A tryptophan sits in a loop of our target, a bacterial Ig-like domain-containing protein from unclassified Elusimicrobiota. It shares the site we are looking at with a proline, a valine, a glutamine and a scattering of charged side chains. Our binder is a nanobody of 125 residues.

Here is the target: MKSVVKNAFDSLKIKPVAPVRPIVDFPVQNETIYSSHYTIRVSASEKAESVDVSIDQGTWQACRKSEGFWWYDWSGFDNGEHEVTARTPGKGGRYLVATPVEFMVERPN

And here is the starting nanobody: AVQLQASGGGFVQPGGSLRLSCAASGFTSDDYTMGWFRQAPGKEREFVSAILWSFGSTYYADSVKGRFTISRDNSKNTVYLQMNSLRAEDTATYYCAATEISTPGLRKPEAYEYWGQGTQVTVSS

Backbone model:
């Protein structure tokens, strides 16, 4: 439930509602993944119409929405260091971008 | 329009240090990636370092990790590249560049929309 403050202070702060940046929930910073498949989870504003992820500065890939979160099933990845970020549409045709999360993959040979 | 001006190049002996600066103007938000690239004669322009302005996240080419540090000063709209333990192989023209933060491929020169003039770094004994 949104808190709405209706005093004079809010009136003096007349500007568009600031969009909430998405957050990569999983993987967590510095997590190590040992499997050949992984599901990335992203939290975003309730108003978000879409969420994309980018892995290793690659192309944006669409997430699916389920259970109040956004998900991307990731496979085919190499061992070593990786990063993931997310985006959601903001105002004026621009995107809001998540803080990147760094993680490791250590699949058995 | 975004404009970038790189400075701080010069001559230095191996093992020495230099600090490059990239002064920026025309930014309308903090949602930019700022990068440093370098090009030696006869070689392709290569990635050196980048910083995500909004987050302060930093990235380095393997060849410079531990020797170079990228940083920013929001009050001056300036990005710095502190170059320590310089080697002859670091001799190049250094360029700063910028692109929107949502543009992927920050290690590739093709991702960058705005480019500054280069500044020469020469490492010689």
């Amino acid at each position: 439930m949104k808190s709405v403050v209706k005093n004079a202070f809010d009136s003096l702060k007349i500007k568009p509602v600031a969009p909430v940046r998405p957050i990569v929930d999983f993987p967590v910073q510095n997590e190590t993944i040992y499997s050949s498949h992984y599901t990335i989870r992203v939290s975003a504003s309730e108003k978000a119409e879409s969420v994309d992820v980018s892995i290793d500065q690659g192309t944006w890939q669409a997430c699916r929405k389920s259970e109040g979160f956004w998900w991307y099933d990731w496979s085919g990845f190499d061992n070593g260091e990786h990063e993931v970020t997310a985006r959601t549409p903001g105002k004026g045709g621009r995107y809001l971008v998540a803080t990147p999360v760094e993680f490791m993959v250590e699949r058995p040979n | 329009a975004v404009q970038l001006q790189a400075s701080g190049g010069g001559f230095v002996q191996p093992g020495g240090s230099l600090r490059l600066s990239c002064a920026a103007s025309g930014f309308t938000s903090d949602d930019y990636t700022m990068g440093w690239f370098r090009q030696a004669p006869g070689k392709e322009r290569e990635f050196v370092s980048a910083i995500l302005w909004s987050f302060g996240s930093t990235y380095y080419a393997d060849s410079v990790k531990g020797r170079f540090t990228i940083s920013r000063d929001n009050s001056k709209n300036t990005v710095y590249l502190q170059m320590n333990s310089l080697r002859a192989e670091d001799t190049a023209t250094y360029y700063c560049a910028a692109t929107e933060i949502s543009t992927p491929g920050l290690r590739k020169p093709e991702a960058y929309e705005y480019w500054g003039q280069g500044t020469q770094v020469t490492v010689s004994s």

All the structures are predictions, and every verdict on binding is calculated from their interfaces, with nothing measured. Numbering runs straight along each chain and follows no antibody scheme.

At the start, the binder's CDR1 meets the target's arginines: D31 forms a salt bridge with R21, and S29 a hydrogen bond with R94. CDR2 covers the region around target P100, while CDR3 reaches target Q57, W60, R94 and V97. We compare each mutant with the parent sequence, meaning the best design up to that point.

## Mutant 1: serine to lysine

We begin with S57->K in CDR2, and predicted affinity increases. The serine only grazes target P100. Lysine is long enough to lie against both P100 and E102, and its positive tip forms a salt bridge with that glutamate, a likely source of the gain. Elsewhere, binder G105 and L106 add backbone hydrogen bonds to target Q57, while binder F55 loses contact with target V97. We keep K57.

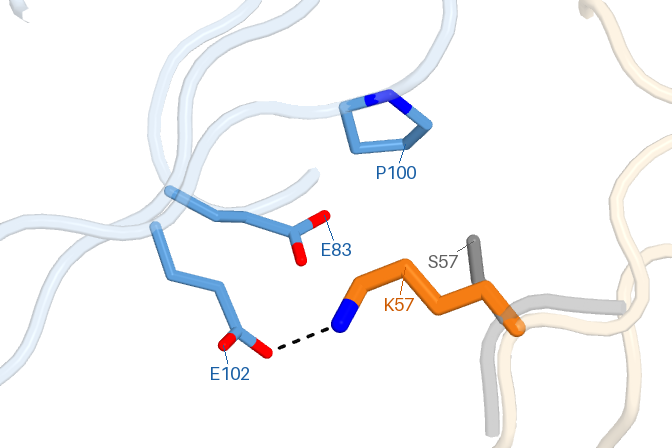
S57->K beside target E83, P100 and E102, with the old side chain in gray, the new one in orange and target residues in blue. These views use one predicted model apiece and draw its polar contacts as dashes; a bond that most other predictions lack is treated as absent in the text.

## Mutant 2: isoleucine to tyrosine

With I101->Y in CDR3, predicted affinity decreases sharply. Isoleucine rests against target V97, one branched hydrocarbon on another. The mutant cannot be placed on the target with confidence, so we have no new contacts to inspect, but a long aromatic side chain may simply not fit here. The isoleucine stays.

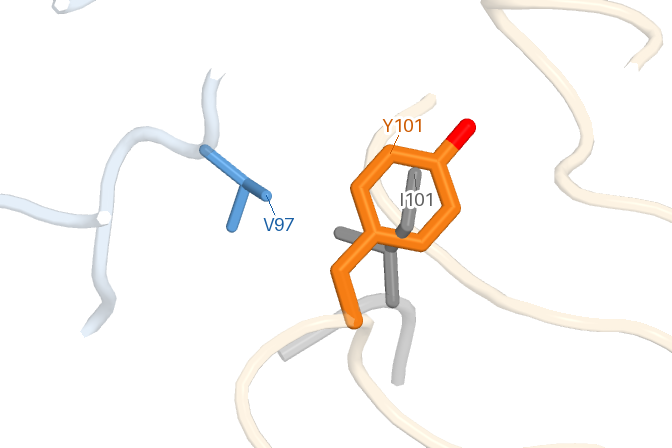
I101->Y, shown with target V97.

## Mutant 3: tyrosine to histidine

Y59->H, in CDR2, brings a large decrease in predicted affinity. The tyrosine both leans on target E83 and hydrogen-bonds to it, whereas the mutant yields no reliable complex. Histidine can donate a hydrogen bond too, but it is shorter and perhaps cannot reach the glutamate. We retain Y59.

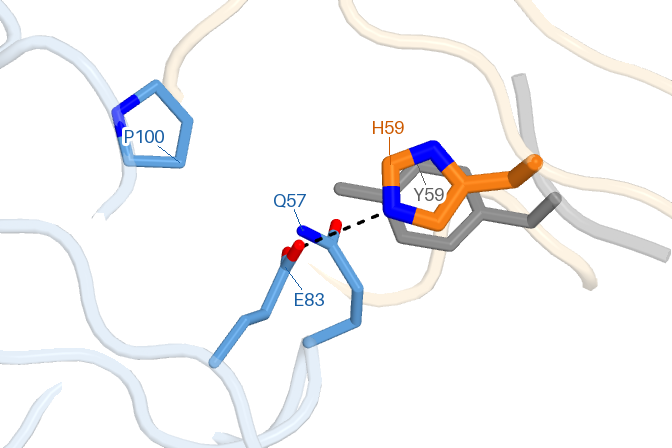
Y59->H among target Q57, E83 and P100.

## Mutant 4: leucine to arginine

Now take L52->R, also in CDR2. Predicted affinity decreases steeply. Leucine makes a nonpolar contact with the ring of target P100, and with arginine the binding arrangement becomes uncertain. A long, charged side chain is plausibly hard to accommodate against a proline that offers it no polar partner. The parent sequence stands.

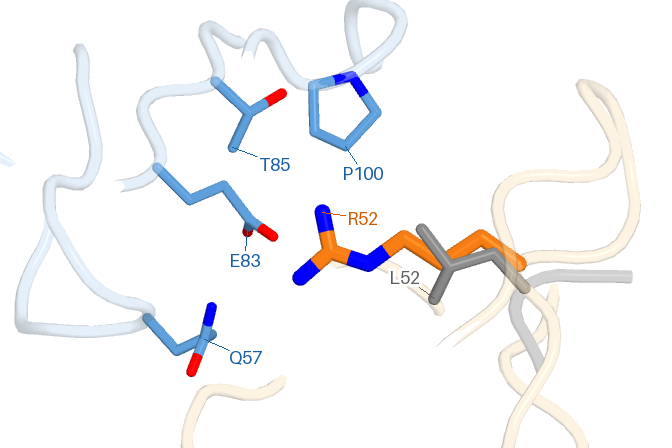
L52->R with target Q57, E83, T85 and P100.

## Mutant 5: neighbors in CDR3

For T103->S + P104->A, the decrease in predicted affinity is large. In the parent sequence, T103 just brushes target Q57, and P104 lightly touches target Q57, G58 and W60. Such faint contacts do not explain the result, and the mutant has no dependable placement. Both mutations loosen the backbone, so loop shape may matter, but we cannot separate their effects. Neither is kept.

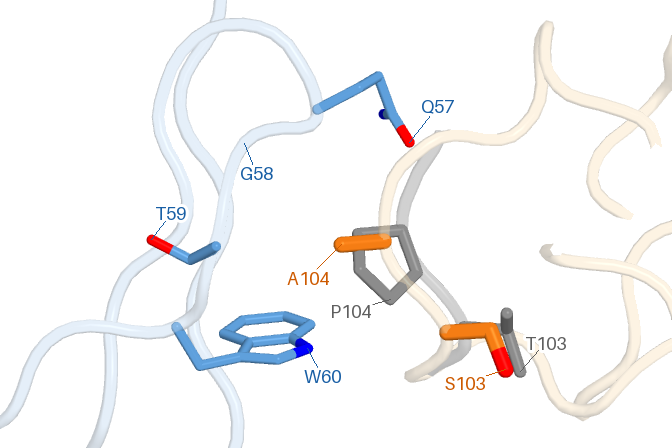
T103->S + P104->A alongside target Q57, G58, T59 and W60.

## Mutant 6: a tyrosine and a proline

Predicted affinity decreases greatly with L52->Y + E100->P. One mutation puts a bulkier ring where leucine meets target P100. The other removes the charge that pairs with target R94 and constrains the CDR3 backbone. Either could be responsible, and there is no trustworthy model of the complex to help us decide. We leave both behind.

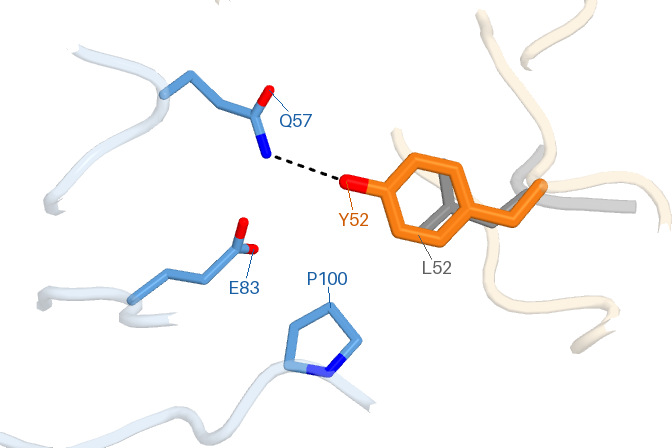
The L52->Y mutation, with target Q57, E83 and P100.

## Mutant 7: phenylalanine to tyrosine

F55->Y adds a hydroxyl in CDR2, and predicted affinity decreases sharply. The phenylalanine nestles against target R21, A98, T99 and P100, while the tyrosine version finds no convincing position. One reading is that the ring already fills its space, leaving the hydroxyl without room or a partner. F55 remains.

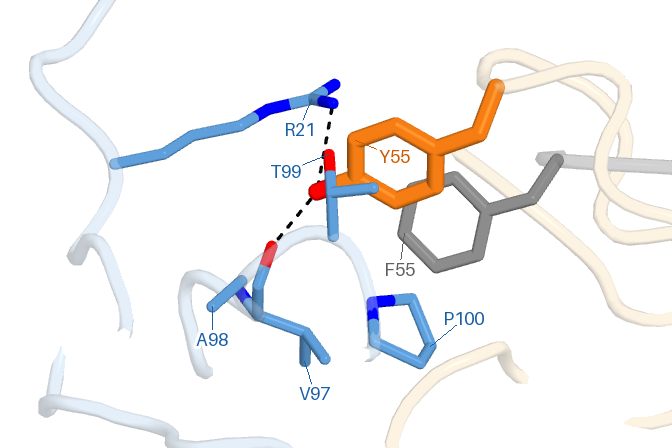
F55->Y amid target R21, V97, A98, T99 and P100.

## Mutant 8: moving a proline

Next comes S102->P + P104->A, which gives a large decrease in predicted affinity. Binder S102 uses its backbone to hydrogen-bond with target W60, and P104 skims target Q57, G58 and W60. Proline has no backbone NH and restricts the chain, so moving it could disrupt that bond or reshape CDR3. With the mutant's placement unresolved, this is conjecture. The pair is dropped.

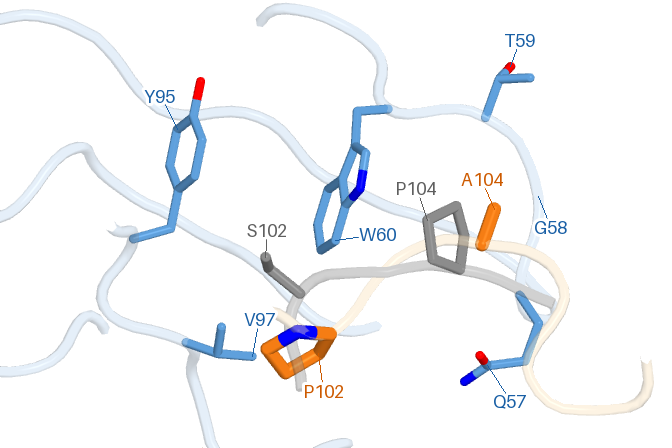
S102->P + P104->A with target Q57, G58, T59, W60, Y95 and V97.

## Mutant 9: serine to valine

Back in CDR2, S54->V increases predicted affinity by a wide margin. Serine hardly reaches target R21, but valine settles against it. Remember that arginine has a hydrocarbon stem as well as a charge, so a small nonpolar neighbor may suit it well. V54 joins K57 in the parent sequence.

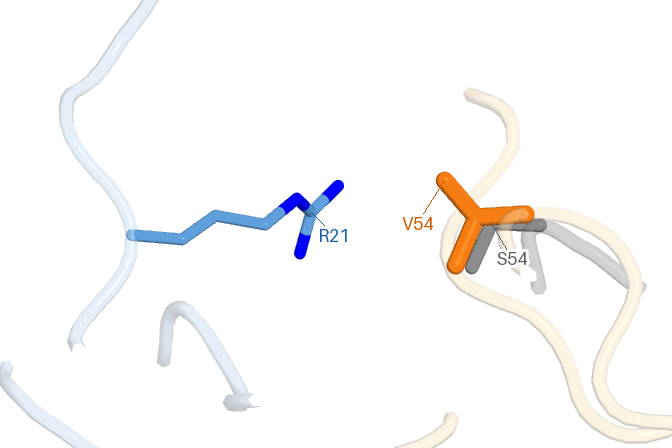
S54->V next to target R21.

## Mutant 10: a tyrosine and an alanine

With K57->Y + P104->A, predicted affinity decreases heavily. The lysine lies along target P100 and E102, and tyrosine cannot reproduce its salt bridge to E102. Binder P104, which now rests on target G58, is replaced too. No credible complex emerges, and the loss could come from either mutation or both. We adopt neither.

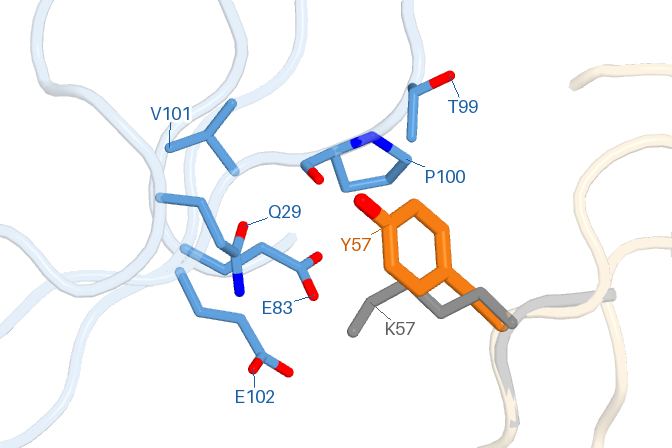
K57->Y laid onto the earlier design's pose, with target Q29, E83, T99, P100, V101 and E102.

## Mutant 11: an aspartate and a threonine

E100->D + P104->T, both in CDR3, produces an increase in predicted affinity. By now binder E100 only grazes target R94 and Y95, and the shorter aspartate makes no lasting contact. At position 104, proline's contact with target G58 gives way to a threonine that sits against target Q57 and W60 and hydrogen-bonds to the G58 backbone. Those contacts offer a plausible explanation, though neither mutation is tested alone. Both are carried forward.

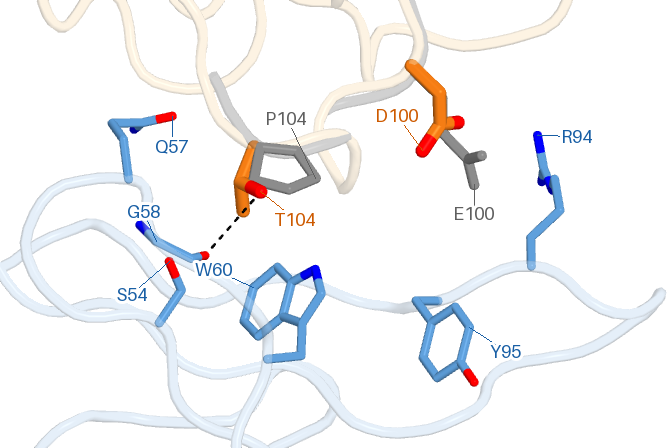
E100->D + P104->T with target S54, Q57, G58, W60, R94 and Y95.

## Mutant 12: serine to alanine

S102->A leaves predicted affinity about the same. Alanine makes the same hydrogen bond to target W60 as serine. Because that bond comes from the binder's backbone, the side-chain hydroxyl appears dispensable. With nothing clearly gained, we stay with serine.

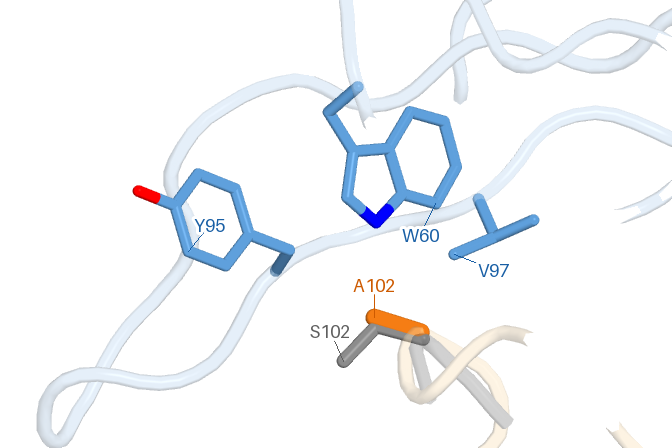
S102->A near target W60, Y95 and V97.

## Mutant 13: a histidine and an alanine

Under K57->H + T104->A, predicted affinity decreases. Histidine still lies against target P100 and E102, but a hydrogen bond replaces the salt bridge. Alanine loses the bond to target G58 and only brushes target S54, Q57, G58 and W60. Each mutation gives up a polar interaction of the parent sequence, so both may contribute. K57 and T104 stay.

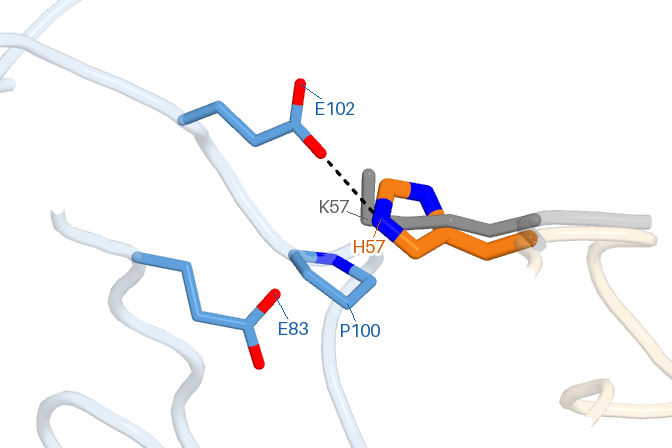
The K57->H mutation, with target E83, P100 and E102.

## Mutant 14: threonine to glutamate

Over in CDR1, T28->E makes no appreciable difference to predicted affinity. Threonine has only a glancing contact with target R94, whereas glutamate forms a salt bridge with it. Why no benefit? Possibly the attraction only repays the cost of drawing flexible, charged side chains away from water. The mutation is not kept.

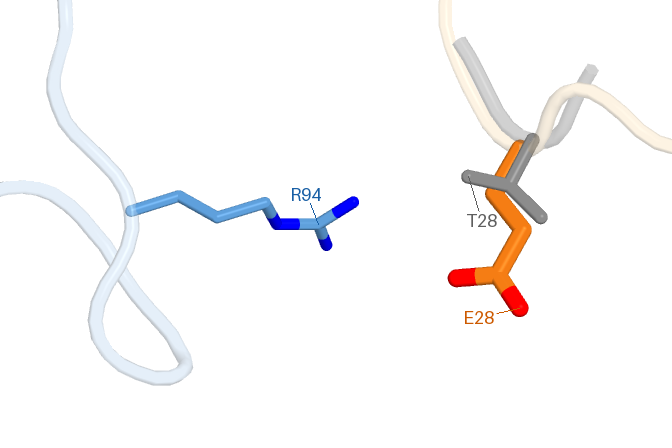
T28->E beside target R94.

## Mutant 15: valine to serine

V54->S restores the starting residue, and predicted affinity decreases. In this background both side chains only lightly touch target R21, so the contacts do not account for the difference. Still, the comparison favors valine in both directions, and we hold on to it.

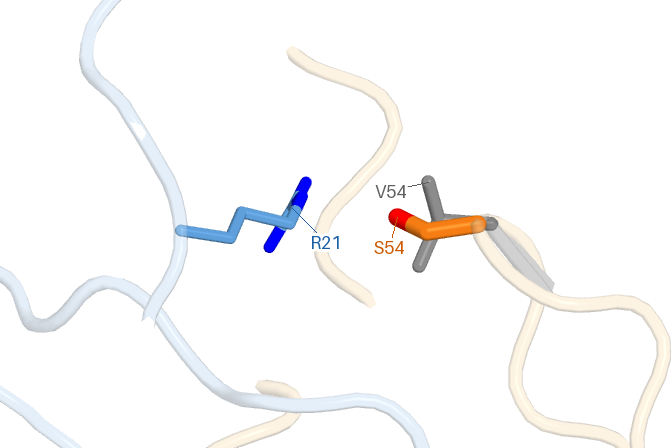
V54->S, shown with target R21.

## Mutant 16: threonine to valine

Predicted affinity is essentially unchanged by T28->V. Swapping the hydroxyl for a methyl turns a faint touch on target R94 into no persistent contact. Together with the glutamate result, this suggests that position 28 contributes little. The threonine stays.

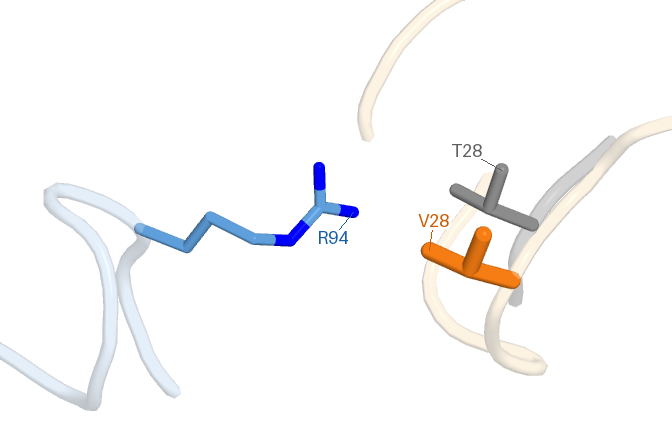
T28->V with target R94.

## What the predictions favor

The best design overall is mutant 11, carrying S54->V + S57->K + E100->D + P104->T. Its interface is confidently modelled, and its predicted affinity is far above that of the start.

Here is its sequence: AVQLQASGGGFVQPGGSLRLSCAASGFTSDDYTMGWFRQAPGKEREFVSAILWVFGKTYYADSVKGRFTISRDNSKNTVYLQMNSLRAEDTATYYCAATDISTTGLRKPEAYEYWGQGTQVTVSS

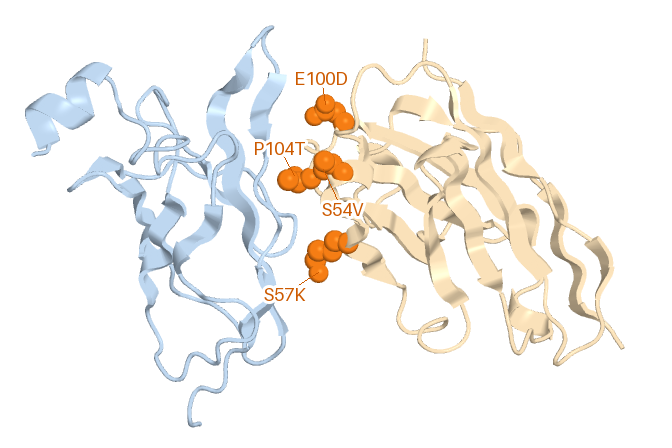
The whole final complex, with the target in pale blue, the binder in pale orange and side chains that differ from the start as orange spheres.

So what does this target want? In CDR2, the predictions favor nonpolar side chains of the appropriate size: L52 and F55 against target P100, and valine at 54 near target R21, which also pairs with binder D31. They also favor long polar partners for the target's glutamates, with Y59 hydrogen-bonding to E83 and K57 bringing a positive charge to E102.

In CDR3, the favored arrangement sets I101 on target V97 and T104 against target Q57, G58 and W60, with the caveat that T104 arrives together with D100. Backbone hydrogen bonds tie binder position 102 to target W60, and positions 105 and 106 to target Q57, so the loop's shape probably needs preserving.

There is some freedom at binder position 28, and alanine is tolerated at 102. The predictions argue against arginine at 52, histidine at 59, and tyrosine at 55 or 101. Every mutant with alanine at 104 also fares worse, although each carries a second mutation. Above all, they favor keeping added bulk and charge out of the nonpolar contacts on target P100 and V97.